Substitutions in a minibinder against a Thermomonosporaceae ATP-binding protein

Target sequence: MEWTLTYPGLPAMVPAARAFVRAMLEETPRAEDVELVTSELVANSLRHTPAGLSGGTFTVAVTVRHGWARVAVTDSGSGDWRHAASRPGDDEEYGRGLLIVEVCADKAGHDVAEDGQTMWAEFTWRIR

Starting binder, 81 residues: PVKRQKFDFGNEPQVEKMMARYNALMKRKGDPEARRQIDELIAEMVAKPDEQARKALALKRKVRRKKRAAGLDPDSDVELN

Co-folded model of the target and the binder:
Amino acid sequence: MEWTLTYPGLPAMVPAARAFVRAMLEETPRAEDVELVTSELVANSLRHTPAGLSGGTFTVAVTVRHGWARVAVTDSGSGDWRHAASRPGDDEEYGRGLLIVEVCADKAGHDVAEDGQTMWAEFTWRIR
Amino acid sequence: PVKRQKFDFGNEPQVEKMMARYNALMKRKGDPEARRQIDELIAEMVAKPDEQARKALALKRKVRRKKRAAGLDPDSDVELN
């Protein structure tokens, strides 16, 4: 089953997004890992969706199946997230976000579409 | 194609309206009244998703109970009547 919720594209929404994913995964052993990874995915989304007249939102999707879950953060914005000229000059901040995802998630990825991007992570656990 | 059971709360239009108001106020952030309205709007923006998350959790718990009672995996994509 999949659960989605849309948020204002503001850093003040990070605690709410964390609470949502923790609640949707409360019966799993992975809720804390998903919560931390969600924080990093949202922070990355906010970094690539500049504030402006077009506004910005992000949508969090949580999918839960037997022994498996996925969290996805999608930019819904008309913000300029094109990869033109954007230099990763500050690898330190990027490296910290990747480390949290690498430690806490089993798989992660990035899907680019015409009108936005989705960053996602997957989590598995044993059912016994 | 595999059908997934999805739950979308349809809140995007409300969120877009709040963001448009926020962006308009931020253009006037030097004005004390605009700053007060920004603080009030942020509080509203935080409170609304928390309410929706509680409703989502209640619905999730209900759906899972019904699927267990029907002998299904509680997280399956099988829809119930």

The site on the ATP-binding protein comprised its N-terminal strand, Met1 to Pro8, and a neighboring surface running from Leu10 through Met13, Phe20 and Met24 to the acidic Glu26 and Glu27. The binder paired a short strand with the target's, laid two helices over the site, and reached target Met1 with its C-terminal loop. All structures and changes in binding described here came from computation, not experiment. Each design was compared with its parent, the best design up to that point.

1. When isoleucine was introduced in place of Val15, the predicted complex was tighter. This residue in the binder's first helix kept its contacts with target Thr6, Tyr7 and Pro8 and gave up Thr57. The extra carbon may have fitted the strand's surface better. This design became the parent.

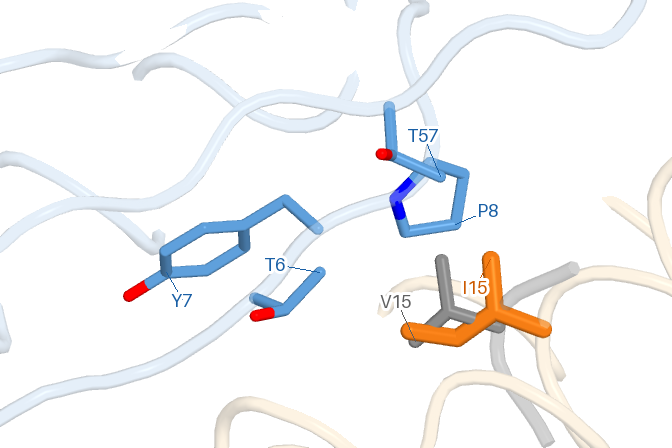
Isoleucine (orange) in place of Val15 (gray), with target Thr6, Tyr7, Pro8 and Thr57 in blue. Here and below, any dashes link polar atoms that lie close in one sampled model; only those that persist from model to model count as bonds in the text.

2. Leucine in place of Val46 had an unfavorable effect on predicted binding. Both side chains reached target Met13 from the second helix, but binder Phe9 and Asp75 lost backbone hydrogen bonds to the target, suggesting that the longer residue shifted the binder. Valine stayed.

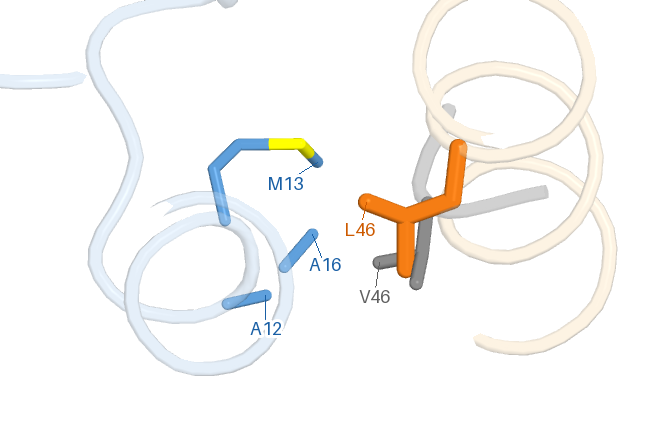
Leucine in place of Val46, with target Ala12, Met13 and Ala16.

3. The binder was given tyrosine in place of Phe7, and modelled binding was impaired. This strand residue still paired with target Glu2 and Thr4 and lay against Trp3, but both it and binder Gln5 stopped packing against target Met1. The hydroxyl probably suited this nonpolar spot poorly, and phenylalanine was retained.

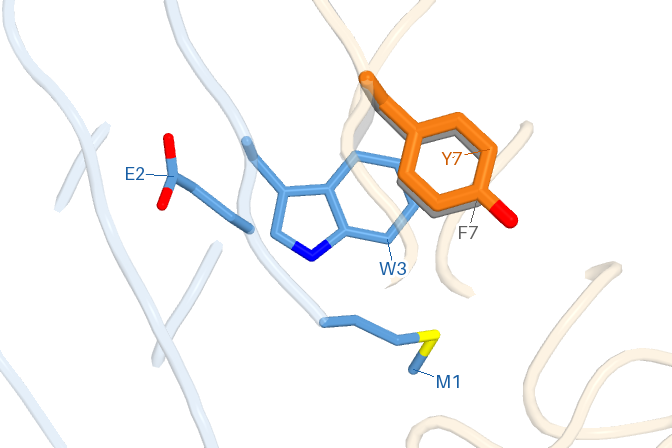
Tyrosine in place of Phe7, with target Met1, Glu2 and Trp3.

4. With phenylalanine in place of Pro74, predicted binding deteriorated sharply. The ring rested on target Met1, which proline had only grazed, but binder Asp75 lost its backbone bond to Met1 and its contact with target Val64. Proline, which stayed, may have held the loop in shape.

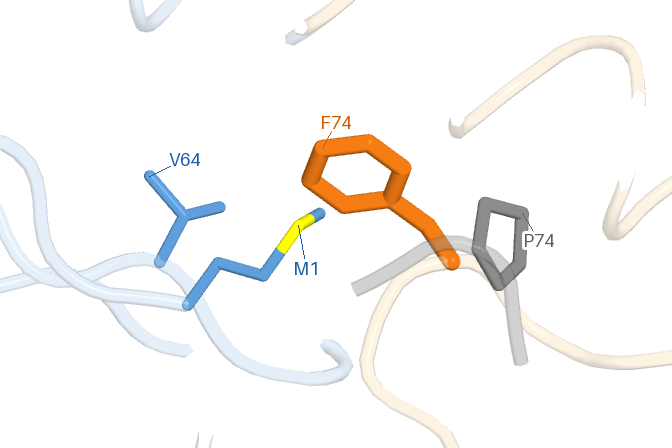
Phenylalanine in place of Pro74, with target Met1 and Val64.

5. Aspartate in place of Glu12 was predicted to reduce affinity. In the parent, this first-helix glutamate just reached target Thr57, whereas aspartate made no lasting contact. Its shorter reach or lower helix propensity could have been responsible, and the substitution was dropped.

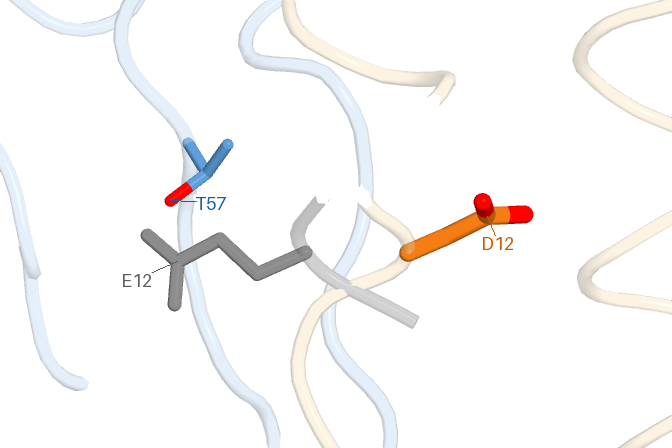
Aspartate in place of Glu12, with target Thr57.

6. When serine was introduced in place of Ala56, the modelled complex was much weaker. Alanine in the second helix had sat against target Met24, while serine only skimmed Trp3, Phe20 and Met24. Binder Phe9 and Lys60 also lost hydrogen bonds. Burying a hydroxyl among nonpolar groups was probably costly, and alanine remained.

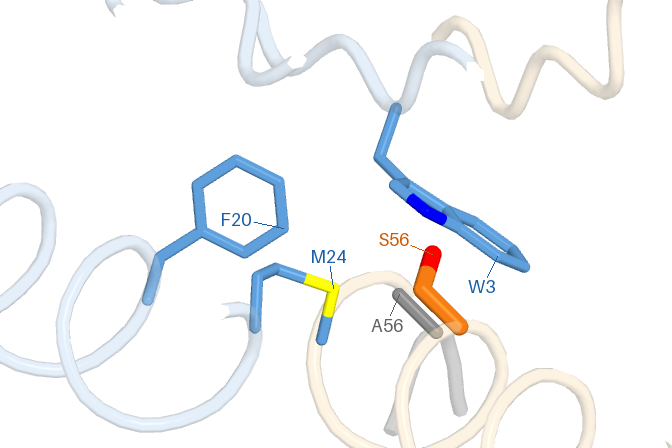
Serine in place of Ala56, with target Trp3, Phe20 and Met24.

7. Asparagine in place of Ser76 was unfavorable for computed binding. Neither loop residue had much contact with target Met1, but the adjacent binder Asp75 lost its backbone bond there, and binder Arg4 lost a salt bridge to target Glu2. The loop may have changed shape. Serine was kept.

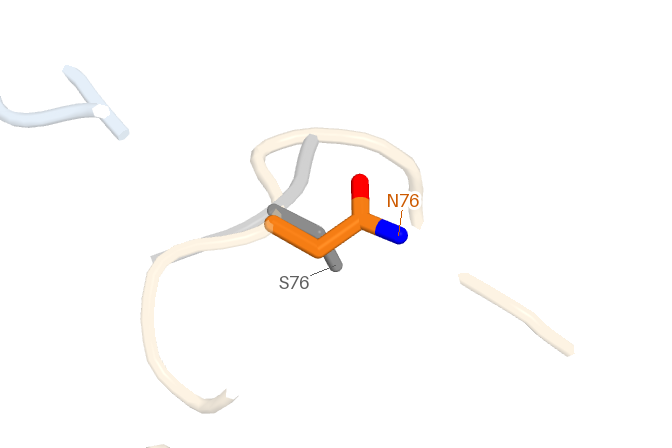
Asparagine in place of Ser76 on the binder.

8. The binder received methionine in place of Asp75, which impaired predicted binding. Aspartate had made a backbone bond with target Met1 and lain against Val64 and Arg65. Methionine met target Glu27 and Thr28 instead, apparently a poor exchange for the loop's original anchorage. The parent stood.

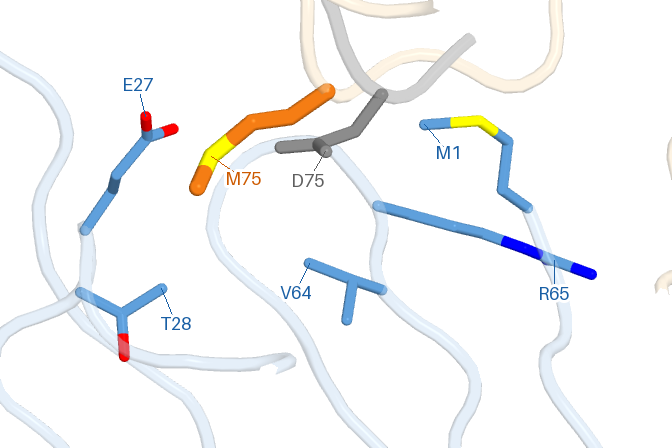
Methionine in place of Asp75, with target Met1, Glu27, Thr28, Val64 and Arg65.

9. With glutamine in place of Asp8, predicted binding improved over the parent. Both residues only brushed target Thr4, but binder Phe9 gained a backbone bond to target Thr6. Glutamine generally suits a strand better than aspartate, which may have extended the pairing. Gln8 was carried forward with Ile15.

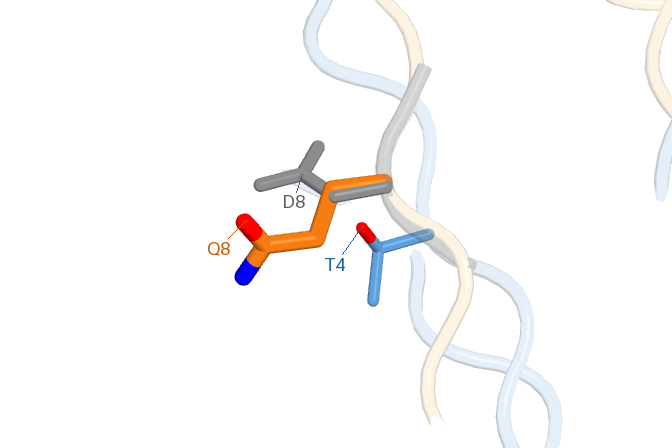
Glutamine in place of Asp8, with target Thr4.

10. Asparagine in place of Asp77 was computed to reduce affinity greatly. Its hydrogen bond to the backbone of target Met1 survived, but the one from binder Asp75 did not. The negative charge may have helped position this loop near the target's amino terminus and Arg65. Aspartate stayed.

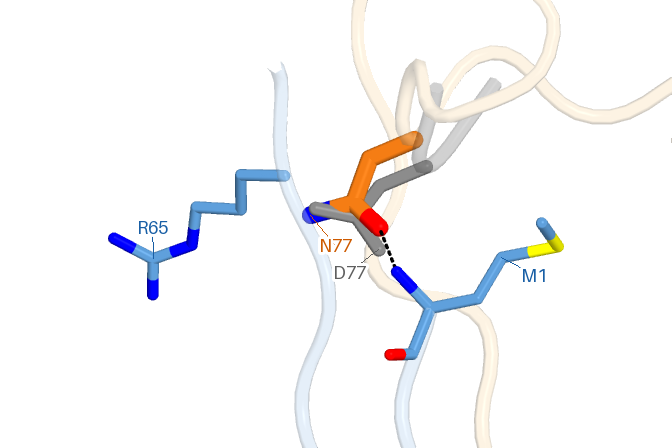
Asparagine in place of Asp77, with target Met1 and Arg65.

11. When alanine was introduced in place of Leu57, the predicted complex was about as tight as before. Packing from this second-helix position against target Ala23 and Met24 largely disappeared, and binder Lys60 lost its links to target Ala23 and Glu26. The contacts did not explain why this cost so little. The parent kept leucine.

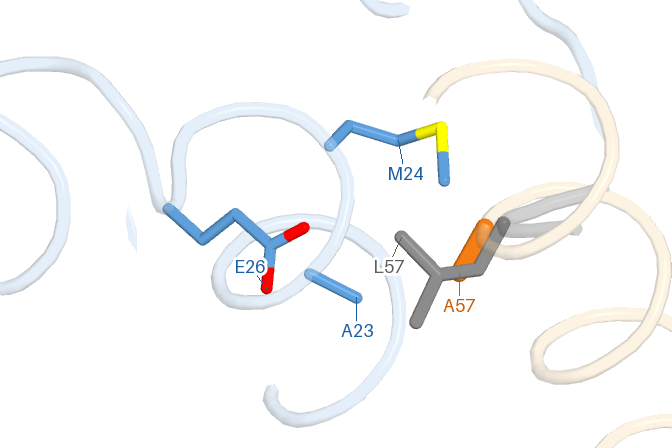
Alanine in place of Leu57, with target Ala23, Met24 and Glu26.

12. Alanine in place of Phe9 had an unfavorable effect on modelled binding. The strand's backbone bonds to target Thr4 and Thr6 persisted, but packing against Trp3 and Leu5 vanished. The ring evidently added something beyond strand pairing, and it was retained.

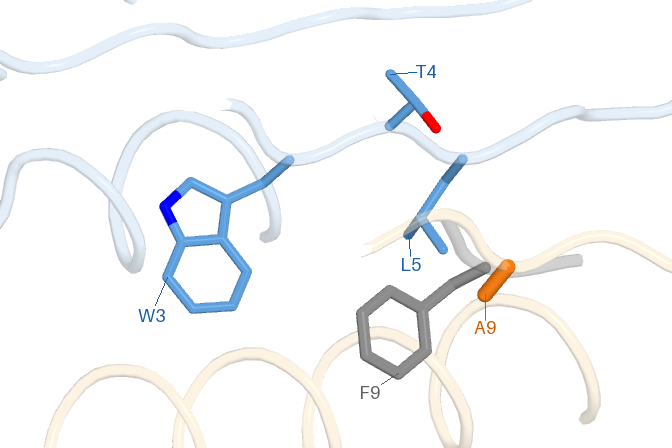
Alanine in place of Phe9, with target Trp3, Thr4 and Leu5.

13. The binder was given leucine in place of Phe9, and a large predicted impairment followed. Though hydrophobic, leucine lost the packing against target Trp3 and Leu5, along with the backbone bond to Thr6 that alanine had preserved. Its branched shape may have disturbed the pairing. Phenylalanine again stayed.

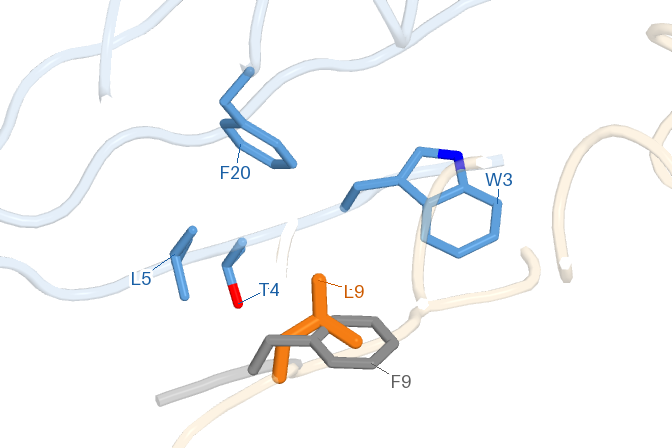
Leucine in place of Phe9, with target Trp3, Thr4, Leu5 and Phe20.

14. With glutamate in place of Gln5, computed binding deteriorated. This residue just before the binder's strand kept its contact with target Met1 and its backbone bond to Glu2, while binder Glu12 left target Thr6. Repulsion from target Glu2 was a possible cause. The substitution was discarded.

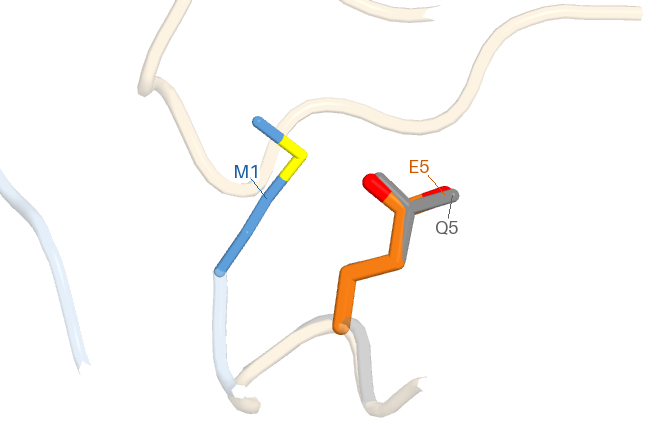
Glutamate in place of Gln5, with target Met1.

15. Methionine in place of Pro49 was predicted to enhance affinity. Proline had contacted only target Tyr7, whereas methionine covered Pro8 too, and binder Met45 gained contact with target Met13. Broader nonpolar packing and removal of a proline from the second helix may both have helped. Met49 joined Ile15 and Gln8 in the parent.

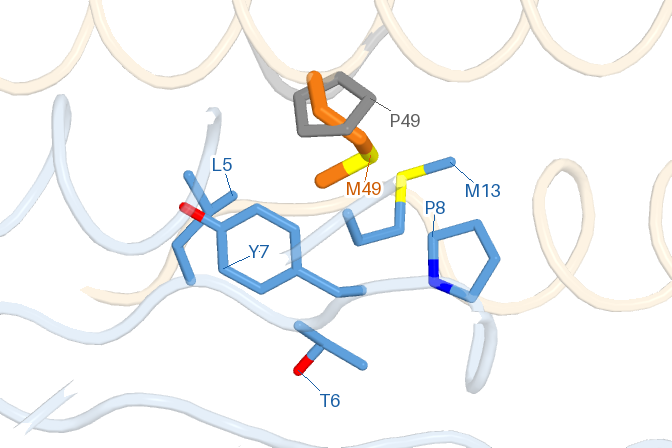
Methionine in place of Pro49, with target Leu5, Thr6, Tyr7, Pro8 and Met13.

16. When arginine was introduced in place of Lys67, the computed complex was weaker. Arginine, late in the second helix, made fuller contact with target Met1, but binder Arg4 lost its salt bridge to target Glu2 and its contact with Thr63. Those losses may have outweighed the gain. Lysine remained.

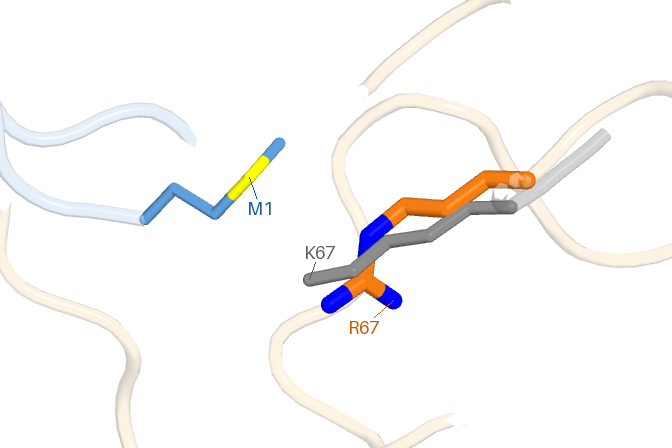
Arginine in place of Lys67, with target Met1.

17. Glycine in place of Ala53 was roughly neutral for predicted binding. Removing the methyl group loosened this position's contact with target Phe20. Along the same binder helix, Ala56 reached target Phe20 and Met49 reached target Met13, perhaps compensating. The parent kept alanine.

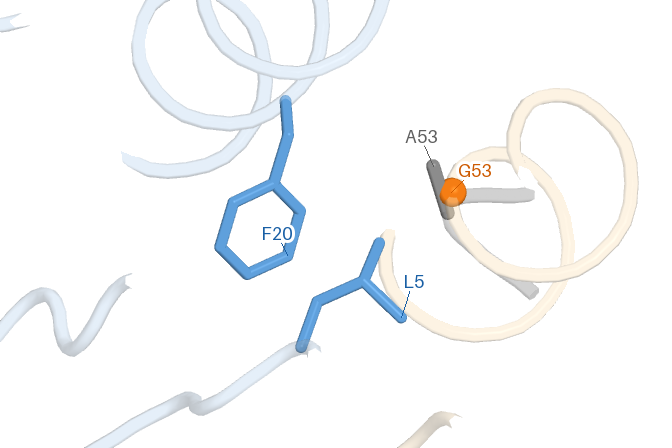
Glycine in place of Ala53, with target Leu5 and Phe20.

18. The binder received isoleucine in place of Val63, with essentially no net effect on modelled binding. Either side chain lay against target Met1 from the second helix, and no other contact changed. The extra carbon seemed to be tolerated without adding anything, and valine stayed.

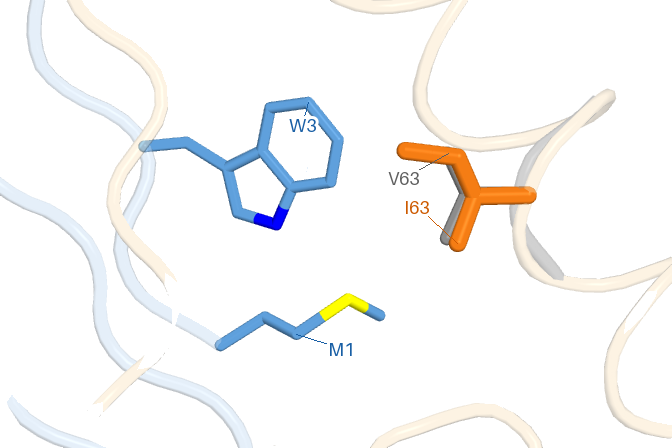
Isoleucine in place of Val63, with target Met1 and Trp3.

19. With phenylalanine in place of Ala56, predicted binding deteriorated relative to the parent. This position traded target Met24 for Trp3, Thr4, Leu5 and Phe20, while binder Phe9 lost its Trp3 contact and both backbone bonds. The new ring probably crowded the binder's own strand away. Alanine was retained.

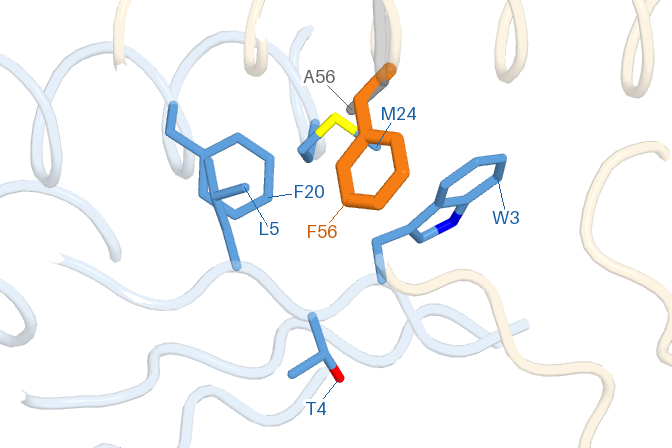
Phenylalanine in place of Ala56, with target Trp3, Thr4, Leu5, Phe20 and Met24.

The best design overall was design 15, with glutamine in place of Asp8, isoleucine in place of Val15 and methionine in place of Pro49. It was predicted to bind far better than the starting binder, and its interface was modelled with confidence.

Final sequence: PVKRQKFQFGNEPQIEKMMARYNALMKRKGDPEARRQIDELIAEMVAKMDEQARKALALKRKVRRKKRAAGLDPDSDVELN

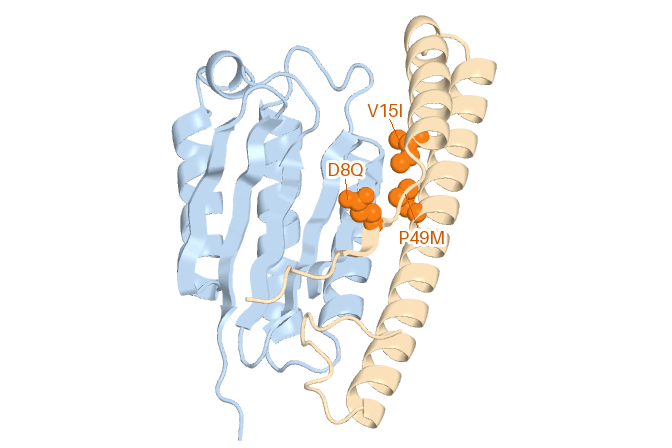
The whole final complex, with the target in pale blue, the binder in pale orange and the substituted Gln8, Ile15 and Met49 as orange spheres.

Against this target, the predictions favored a binder strand paired with target Glu2, Thr4 and Thr6, with phenylalanines at binder positions 7 and 9 covering target Met1, Trp3 and Leu5, and glutamine rather than aspartate between them. They also favored the nonpolar binder residues Ile15 and Met49 over target Tyr7 and Pro8, valine rather than leucine at binder position 46, and a small nonpolar side chain at 56. The binder's C-terminal loop did best with Pro74, Asp75, Ser76 and a charged Asp77 near target Met1. Binder Lys60, Arg61 and Arg64 formed modelled salt bridges with the target's Glu26 and Glu27, although they were never varied.

Binder positions 53, 57 and 63 each tolerated the one substitution tried. The predictions argued against a hydroxyl at 7 or 56, a large ring at 56, loss of the ring at 9, an acid at 5, a shorter acid at 12 and arginine at 67. New side-chain contacts did not pay when they came at the expense of the backbone bonds holding the binder's strand and loop to the target.